# Matching a Helical Binder to a Greasy Helical Surface, One Side Chain at a Time

The surface that this binder covers is built mostly from target helices, with a few loop residues at its edge. The target is a HAD family hydrolase from Bifidobacterium, and the sequence shown may be only one domain of it.

Target sequence: MRVFDFDGTIYKGESLFDLYLFSVRYEPRVLKYIAPVAQCGIRYKTGHAELQTMERKLGRVIHRYLQDIDASKRVARLCGSNPSPTVPSKRGGDPVAASHAGLNALSEAFWNRKFHKIKAWYQPQPDDVIVTASFDLTVGEACRRLGIRHLIASTIDPETLEISHLNFRTNKAKRFREIYGPDAVIDEFYTDSYHDQSMIDLARTAYLVKGNRLIRIK

The starting binder was a minibinder, a small helical protein.

Starting binder sequence: MRRRRDRRRRRRRRDLSRLPSFFSRFESGDPSLKDLFDFFDNMTRFLKSYLKDYEERLESGDSDLSDLFRELEKLLRYFRKFWRYLRQ

This is the structural model for those sequences.
Amino acid sequence: MRVFDFDGTIYKGESLFDLYLFSVRYEPRVLKYIAPVAQCGIRYKTGHAELQTMERKLGRVIHRYLQDIDASKRVARLCGSNPSPTVPSKRGGDPVAASHAGLNALSEAFWNRKFHKIKAWYQPQPDDVIVTASFDLTVGEACRRLGIRHLIASTIDPETLEISHLNFRTNKAKRFREIYGPDAVIDEFYTDSYHDQSMIDLARTAYLVKGNRLIRIK
Amino acid sequence: MRRRRDRRRRRRRRDLSRLPSFFSRFESGDPSLKDLFDFFDNMTRFLKSYLKDYEERLESGDSDLSDLFRELEKLLRYFRKFWRYLRQ
Repeated sequence: MRVFDFDGTIYKGESLFDLYLFSVRYEPRVLKYIAPVAQCGIRYKTGHAELQTMERKLGRVIHRYLQDIDASKRVARLCGSNPSPTVPSKRGGDPVAASHAGLNALSEAFWNRKFHKIKAWYQPQPDDVIVTASFDLTVGEACRRLGIRHLIASTIDPETLEISHLNFRTNKAKRFREIYGPDAVIDEFYTDSYHDQSMIDLARTAYLVKGNRLIRIK
Repeated sequence: MRRRRDRRRRRRRRDLSRLPSFFSRFESGDPSLKDLFDFFDNMTRFLKSYLKDYEERLESGDSDLSDLFRELEKLLRYFRKFWRYLRQ
């Protein structure tokens, strides 16, 4: 079993941040979230906020951002002009649940432009597993284009747009074991960061990804 | 209404003109706490003014927003550079 982180490993950069900047061109009103994000970042970098406090505040900002994008007529009009009829949409039987279609259309439009940021070293196999702190809304479309069936990501409740699971740091290994069992072993794990040490510990072999270069670290 | 938009635009241009100086301090890798909050305040002033003009043009039915999107592209280049600094 091959297991991969996404941002910085397979994708050049940070996909959620890139999606945000992409979305601003369609819905400038979400610019209002720059200030709270920047403030959280400054406080964290200068040692005035703990990591968990920063994550909770960013989680609330992300929730509000998703609500604003979901409600945006500009996003629905400008991104919805190229719908993908093959993308399944989970609907809770409520006509308002179709608002998720705008978020899906934005994600498709984003990957239409940014799929070239998938790193050249990565050669996808169908049974590859992606384990990421990024969200299923963003990374799920990339997985579909890559032919990857197995994604363990941060998740958003499709009805409330609240974060239902944050797949950050040690939660990656906990969630992986919940899905594959307590005795699950990873043959090869790929990451760009030692922040994933709990996943590295599960692997027989591990690689640190620097740009397009792979460095065996275990 | 045009005079107020022109005055807000001129203020935003001044705010944008200060960003290279803030960014050069970030590139040296040793900005003070004051430098970081001055950059944050400058960005916040720009964004509040920008969004006010955006909302007024939407309410008036103005279909030509090209000047606002040109301003936005300039700001986003600096915001991406600032984000890279925070990630280091």

## The surface and the starting contacts

The middle of the target's surface was greasy: Phe17, Leu21, Val24, Leu31, Ile34, Ala35, Ala38 and Ile42. Charged target residues surrounded it, with Arg25, Arg29, Lys32 and Lys45 positive, and Glu14 and Asp18 negative.

The binder met this surface with two helices. From helix 2, Phe37, Phe40, Leu47 and Leu51 reached the greasy residues, while Glu55 paired with the target's Arg29. From helix 3, Leu72, Leu76, Phe79, Phe82 and Leu86 did similar work, and Glu73, Arg80 and Arg87 formed salt bridges with the target's Arg25, Asp18 and Glu14.

Everything below, both structures and outcomes, was computed from predicted models of the interface; nothing was measured. Each step tested a replacement on the best design so far.

## Helix 2, from Leu33 to Tyr54

The first step tested p.Tyr54Asn on helix 2. The binder was likely looser than the best design so far, so the starting design was kept. Tyr54 had rested against the target's Pro28 and Arg29, and Asn54 held no lasting contact with the target. Nearby, Leu47 lost Ile34, and both Tyr50 and Leu51 lost Leu31. New contacts from the binder's Phe37, Asp41 and Leu58 did not make up for this in the prediction. A likely reason is that asparagine, smaller and without an aromatic ring, could not cover the surface that tyrosine had covered.

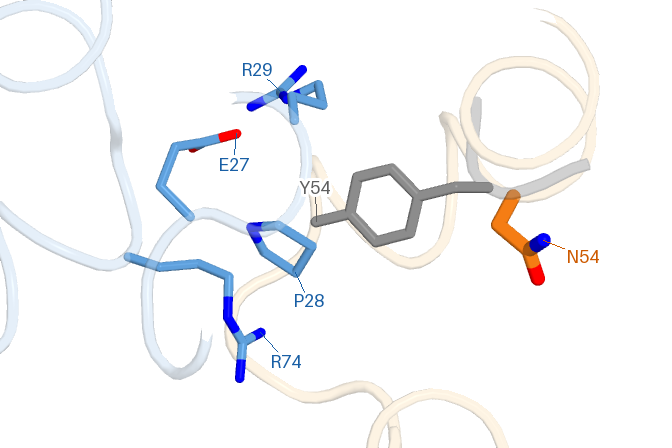
Close-up of p.Tyr54Asn beside the target's Pro28 and Arg29, with the old side chain in gray, the new one in orange and the target's residues in blue. Here and below, any dashes link polar atoms that lie close in one sampled model; the text follows the consensus of the predictions, so the two can differ.

The second step tested p.Met43Ser, also on helix 2. Against the best design so far, it likely lost on binding, and it was not carried forward. Met43 had made only a marginal contact with the target's Ile34, and Ser43 made none that lasted. The binder's Phe40 also lost its contact with the target's Ile42. Serine is small and polar, so it probably offered too little greasy surface at this spot.

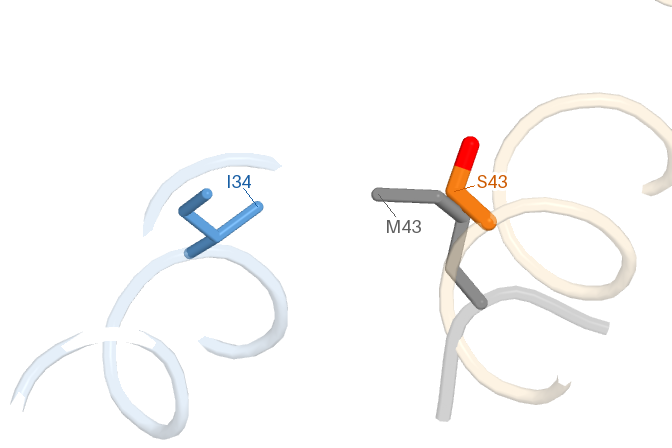
Close-up of p.Met43Ser beside the target's Ile34.

The third step tested p.Leu33Ile, at the target's Thr46. With this replacement in place, the binder was predicted to bind the target as before, and the best design so far stayed unchanged. Leu33 had touched Thr46, whereas Ile33 kept no steady contact. Since losing that contact made no clear difference, it probably contributed little to the predicted binding.

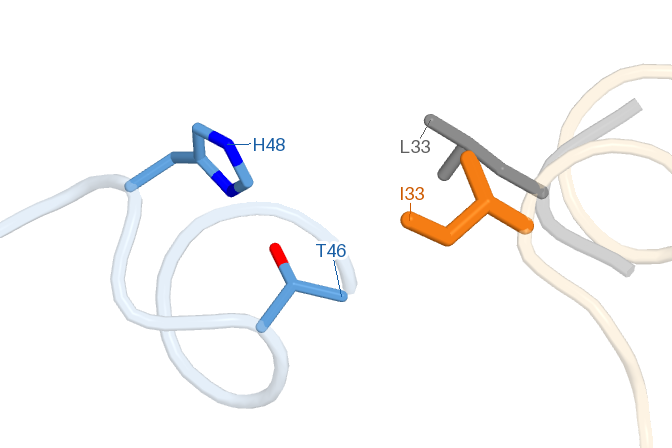
Close-up of p.Leu33Ile beside the target's Thr46 and His48.

The fourth step tested p.Asn42Gln. Swapping it in was expected to leave an equally good binder, and the best design so far was again retained. Neither Asn42 nor Gln42 had a steady contact with the target. Both side chains are polar and uncharged, glutamine being slightly longer, so a neutral result fits a position that does not take part directly in the interface.

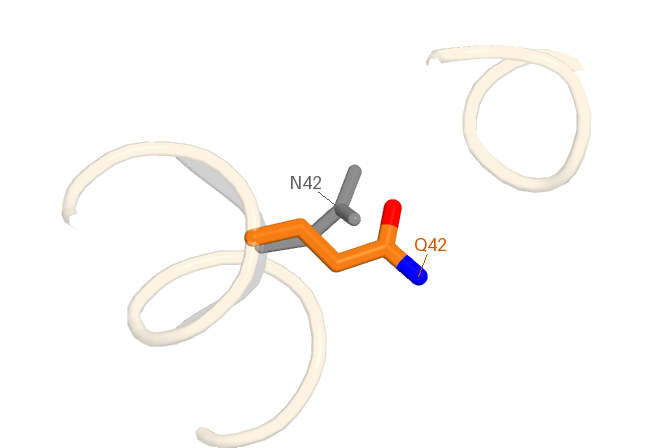
Close-up of p.Asn42Gln, where no target residue lies close enough to be drawn.

## Helix 3 at Leu86 and Phe79

The fifth step moved to helix 3 with p.Leu86Ile. Predicted affinity went down, and Leu86 was kept. Leu86 had packed against the target's Gly41, Ile42 and Lys45. Ile86 still met Gly41 and Lys45 but lost Ile42, while the binder's Trp83 gained a contact with Gly41. Leucine and isoleucine are equally greasy and equal in size, so the difference probably lay in their shape, with isoleucine filling the space near Ile42 less well.

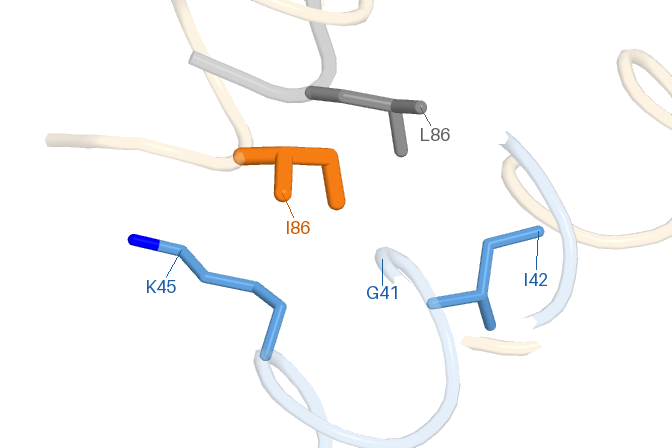
Close-up of p.Leu86Ile beside the target's Gly41, Ile42 and Lys45.

The sixth step tested p.Phe79Leu. Against the best design so far, it was predicted to leave the binder unchanged, and Phe79 stayed. Phe79 had packed on the target's Phe17 and Ile34. Leu79 kept Ile34 and exchanged Phe17 for Leu21, while the binder's Leu75 gained Leu31 and its Leu76 gained Val24. Both side chains are greasy, so this part of the target could probably be covered with or without an aromatic ring at position 79.

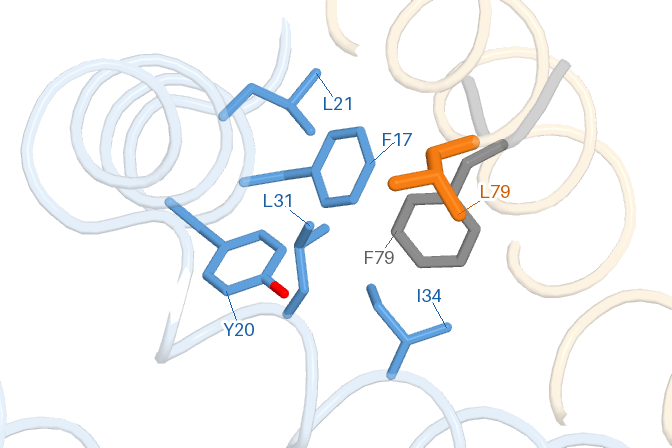
Close-up of p.Phe79Leu beside the target's Phe17, Leu21, Leu31 and Ile34.

## Helix 2 around Ala35 and Arg29

The seventh step returned to helix 2 with p.Phe40Tyr. The binder was likely tighter than the best design so far, and the replacement was carried forward. Phe40 had packed against the target's Ala35, Ala38, Gln39 and Ile42, and Tyr40 touched the same residues. The contacts therefore do not explain the gain. Tyrosine keeps the aromatic ring and adds a polar hydroxyl group, which may have suited a site containing both greasy residues and the polar Gln39.

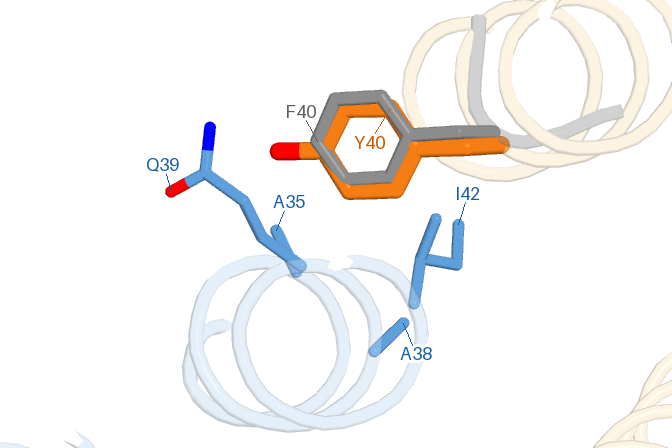
Close-up of p.Phe40Tyr beside the target's Ala35, Ala38, Gln39 and Ile42.

The eighth step, now on the design with Tyr40, tested p.Thr44Trp. Against the best design so far, it likely lost on binding, and Thr44 was kept. Thr44 had packed on the target's Ala35. Trp44 held that contact and added one with Lys32, but the binder's Leu51 lost its own contact with Lys32. Tryptophan is far larger than threonine, and its bulk may have cost more than its added contact returned.

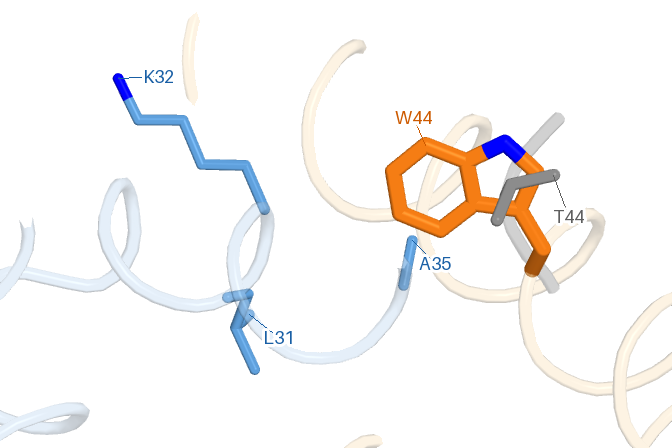
Close-up of p.Thr44Trp beside the target's Leu31, Lys32 and Ala35.

The ninth step tested p.Met43Ser again, this time alongside Tyr40. With it in place, the binder was predicted to bind the target less readily, so Met43 remained. In this design Met43 packed properly on the target's Ile34, and Ser43 lost that contact. Farther away, the binder's Glu73 lost its salt bridge with Arg25, and Phe79 lost Phe17. As before, the small polar side chain probably could not replace methionine's greasy reach.

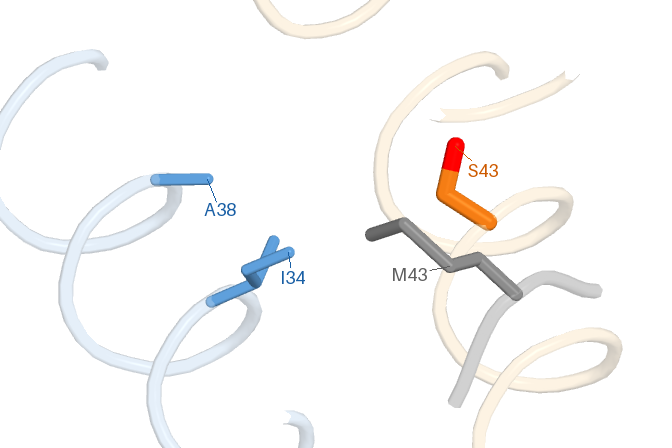
Close-up of p.Met43Ser, tested in the design with Tyr40, beside the target's Ile34 and Ala38.

The tenth step tested p.Glu55Asp. Swapping it in was expected to leave an equally good binder, and Glu55 stayed. Glu55 had formed a salt bridge with the target's Arg29, and Asp55 formed one too. Aspartate is shorter but carries the same negative charge, which was probably the feature that mattered beside a positive arginine.

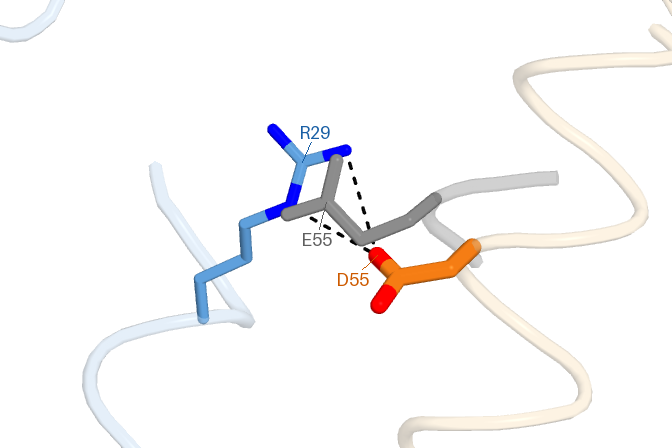
Close-up of p.Glu55Asp beside the target's Arg29.

## Helix 3 from Leu72 to Arg87

The eleventh step tested p.Leu72Glu on helix 3. Predicted affinity went down, and Leu72 was retained. Leu72 had packed between the target's Val24 and Leu31, whereas Glu72 kept only Val24. Other binder residues lost contacts as well: Leu51 with Leu31, Phe69 with Pro28, and Glu73 its salt bridge with Arg25. A charged side chain was probably a poor match for two greasy neighbors.

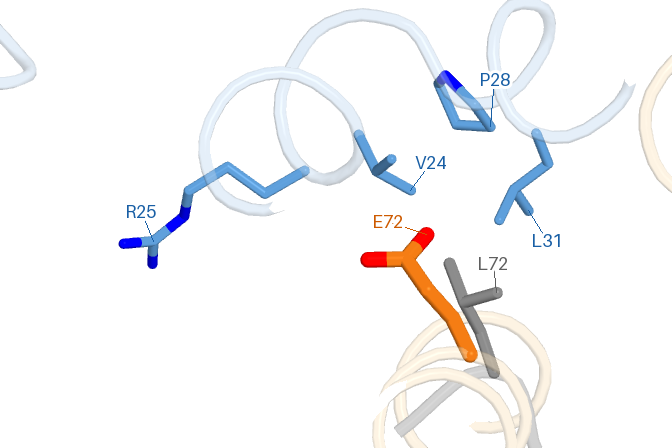
Close-up of p.Leu72Glu beside the target's Val24, Arg25, Pro28 and Leu31.

The twelfth step came back to position 86 with p.Leu86Met. Against the best design so far, it was predicted to leave the binder unchanged, and Leu86 was kept. Both Leu86 and Met86 packed on the target's Gly41, Ile42 and Lys45. Methionine is greasy and flexible, and it probably fitted here because it held on to Ile42, the contact that isoleucine had lost.

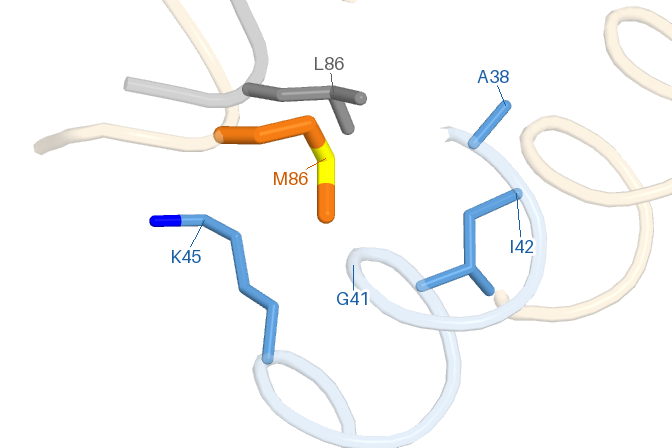
Close-up of p.Leu86Met beside the target's Ala38, Gly41, Ile42 and Lys45.

The thirteenth step tested p.Arg87Phe. The binder was likely tighter than the best design so far, and the replacement joined Tyr40 in the design carried forward. Arg87 had formed a salt bridge with the target's Glu14. Phe87 gave that up and packed on Val37 and Gly41 instead, while the binder's Arg80 and Arg84 both formed salt bridges with Glu14. Trp83 lost its hydrogen bond to Glu14, and Leu86 exchanged Lys45 for Ala38. The gain probably came from adding greasy contact while other arginines still answered Glu14's charge.

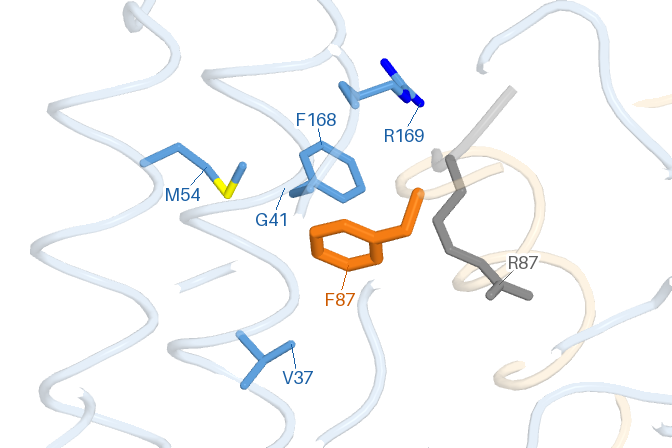
Close-up of p.Arg87Phe beside the target's Val37, Gly41, Met54, Phe168 and Arg169, with the old binder laid onto the new pose.

## Helix 2 facing Leu31 and Ile34

The fourteenth step tested p.Met43Phe on the design with Tyr40 and Phe87. Against the best design so far, it likely lost on binding, and Met43 stayed. Both Met43 and Phe43 packed on the target's Ile34, so the listed contacts do not account for the drop. Phenylalanine is bulkier and more rigid than methionine, which may have made it a poorer fit in this space.

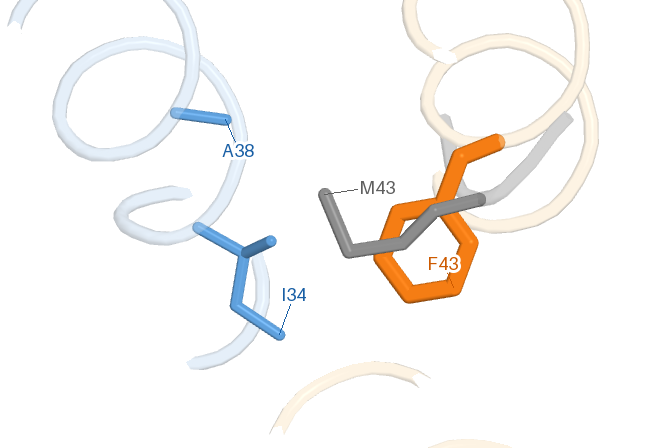
Close-up of p.Met43Phe beside the target's Ile34 and Ala38.

The fifteenth step tested p.Leu47Phe. With it in place, the binder was predicted to bind the target less readily, and Leu47 was kept. Leu47 and Phe47 both packed on the target's Leu31 and Ile34, and the binder's Leu51 even gained Pro28. The contacts again leave the result unexplained, though the larger aromatic ring may have been harder to accommodate.

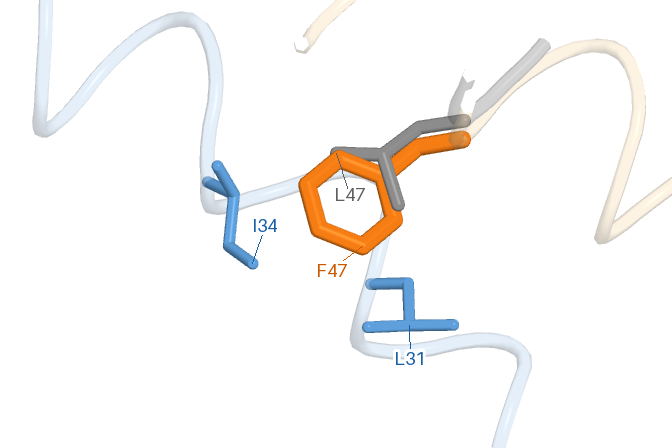
Close-up of p.Leu47Phe beside the target's Leu31 and Ile34.

## Helix 3 at Ser66

The sixteenth step tested p.Ser66Asp. Swapping it in was expected to leave a weaker binder, so Ser66 remained. Neither Ser66 nor Asp66 had a steady contact with the target, and the binder's Phe87 gained one with Met54. Nothing in these contacts explains the drop. The replacement did add a negative charge, but how that affected the prediction remains unclear.

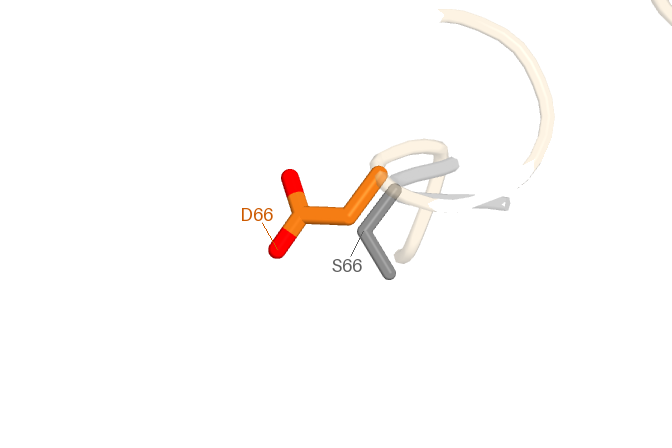
Close-up of p.Ser66Asp, where no target residue lies close enough to be drawn.

## The finished complex

The overall best design carried p.Phe40Tyr + p.Arg87Phe, and it was predicted to bind better than the starting design.

Best binder sequence: MRRRRDRRRRRRRRDLSRLPSFFSRFESGDPSLKDLFDFYDNMTRFLKSYLKDYEERLESGDSDLSDLFRELEKLLRYFRKFWRYLFQ

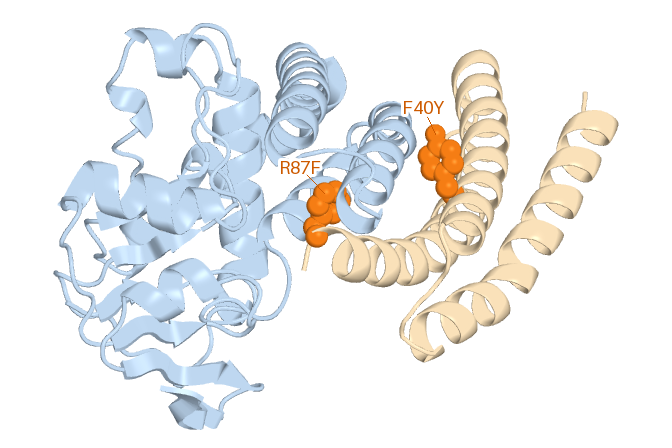
The whole complex, with the target in pale blue, the binder in pale orange, and the side chains that differ from the start, Tyr40 and Phe87, as orange spheres.

## What this target wants from a binder

The predictions favored a greasy core of well-matched size. On helix 2, position 43 did best with methionine facing the target's Ile34: serine was worse in both designs tested, and phenylalanine was worse too. Leucine was favored over phenylalanine at position 47, and threonine over tryptophan at position 44, so extra bulk was not a dependable route to improvement.

On helix 3, position 72 favored greasy leucine over charged glutamate. Position 86 accepted leucine or methionine, which both reached the target's Ile42, but not isoleucine. Position 79 tolerated either phenylalanine or leucine.

Aromatic side chains helped at particular places. Tyrosine was favored over phenylalanine at position 40 and over asparagine at position 54, and phenylalanine was favored over arginine at position 87, near the target's Val37 and Gly41.

Charge was best placed opposite its partner. Glutamate or aspartate at position 55 served the target's Arg29, while arginines at positions 80 and 84 faced Glu14 in the best design. Positions 33 and 42 tolerated the conservative changes tried, but p.Ser66Asp is a reminder that a residue without direct contact can still matter to the prediction.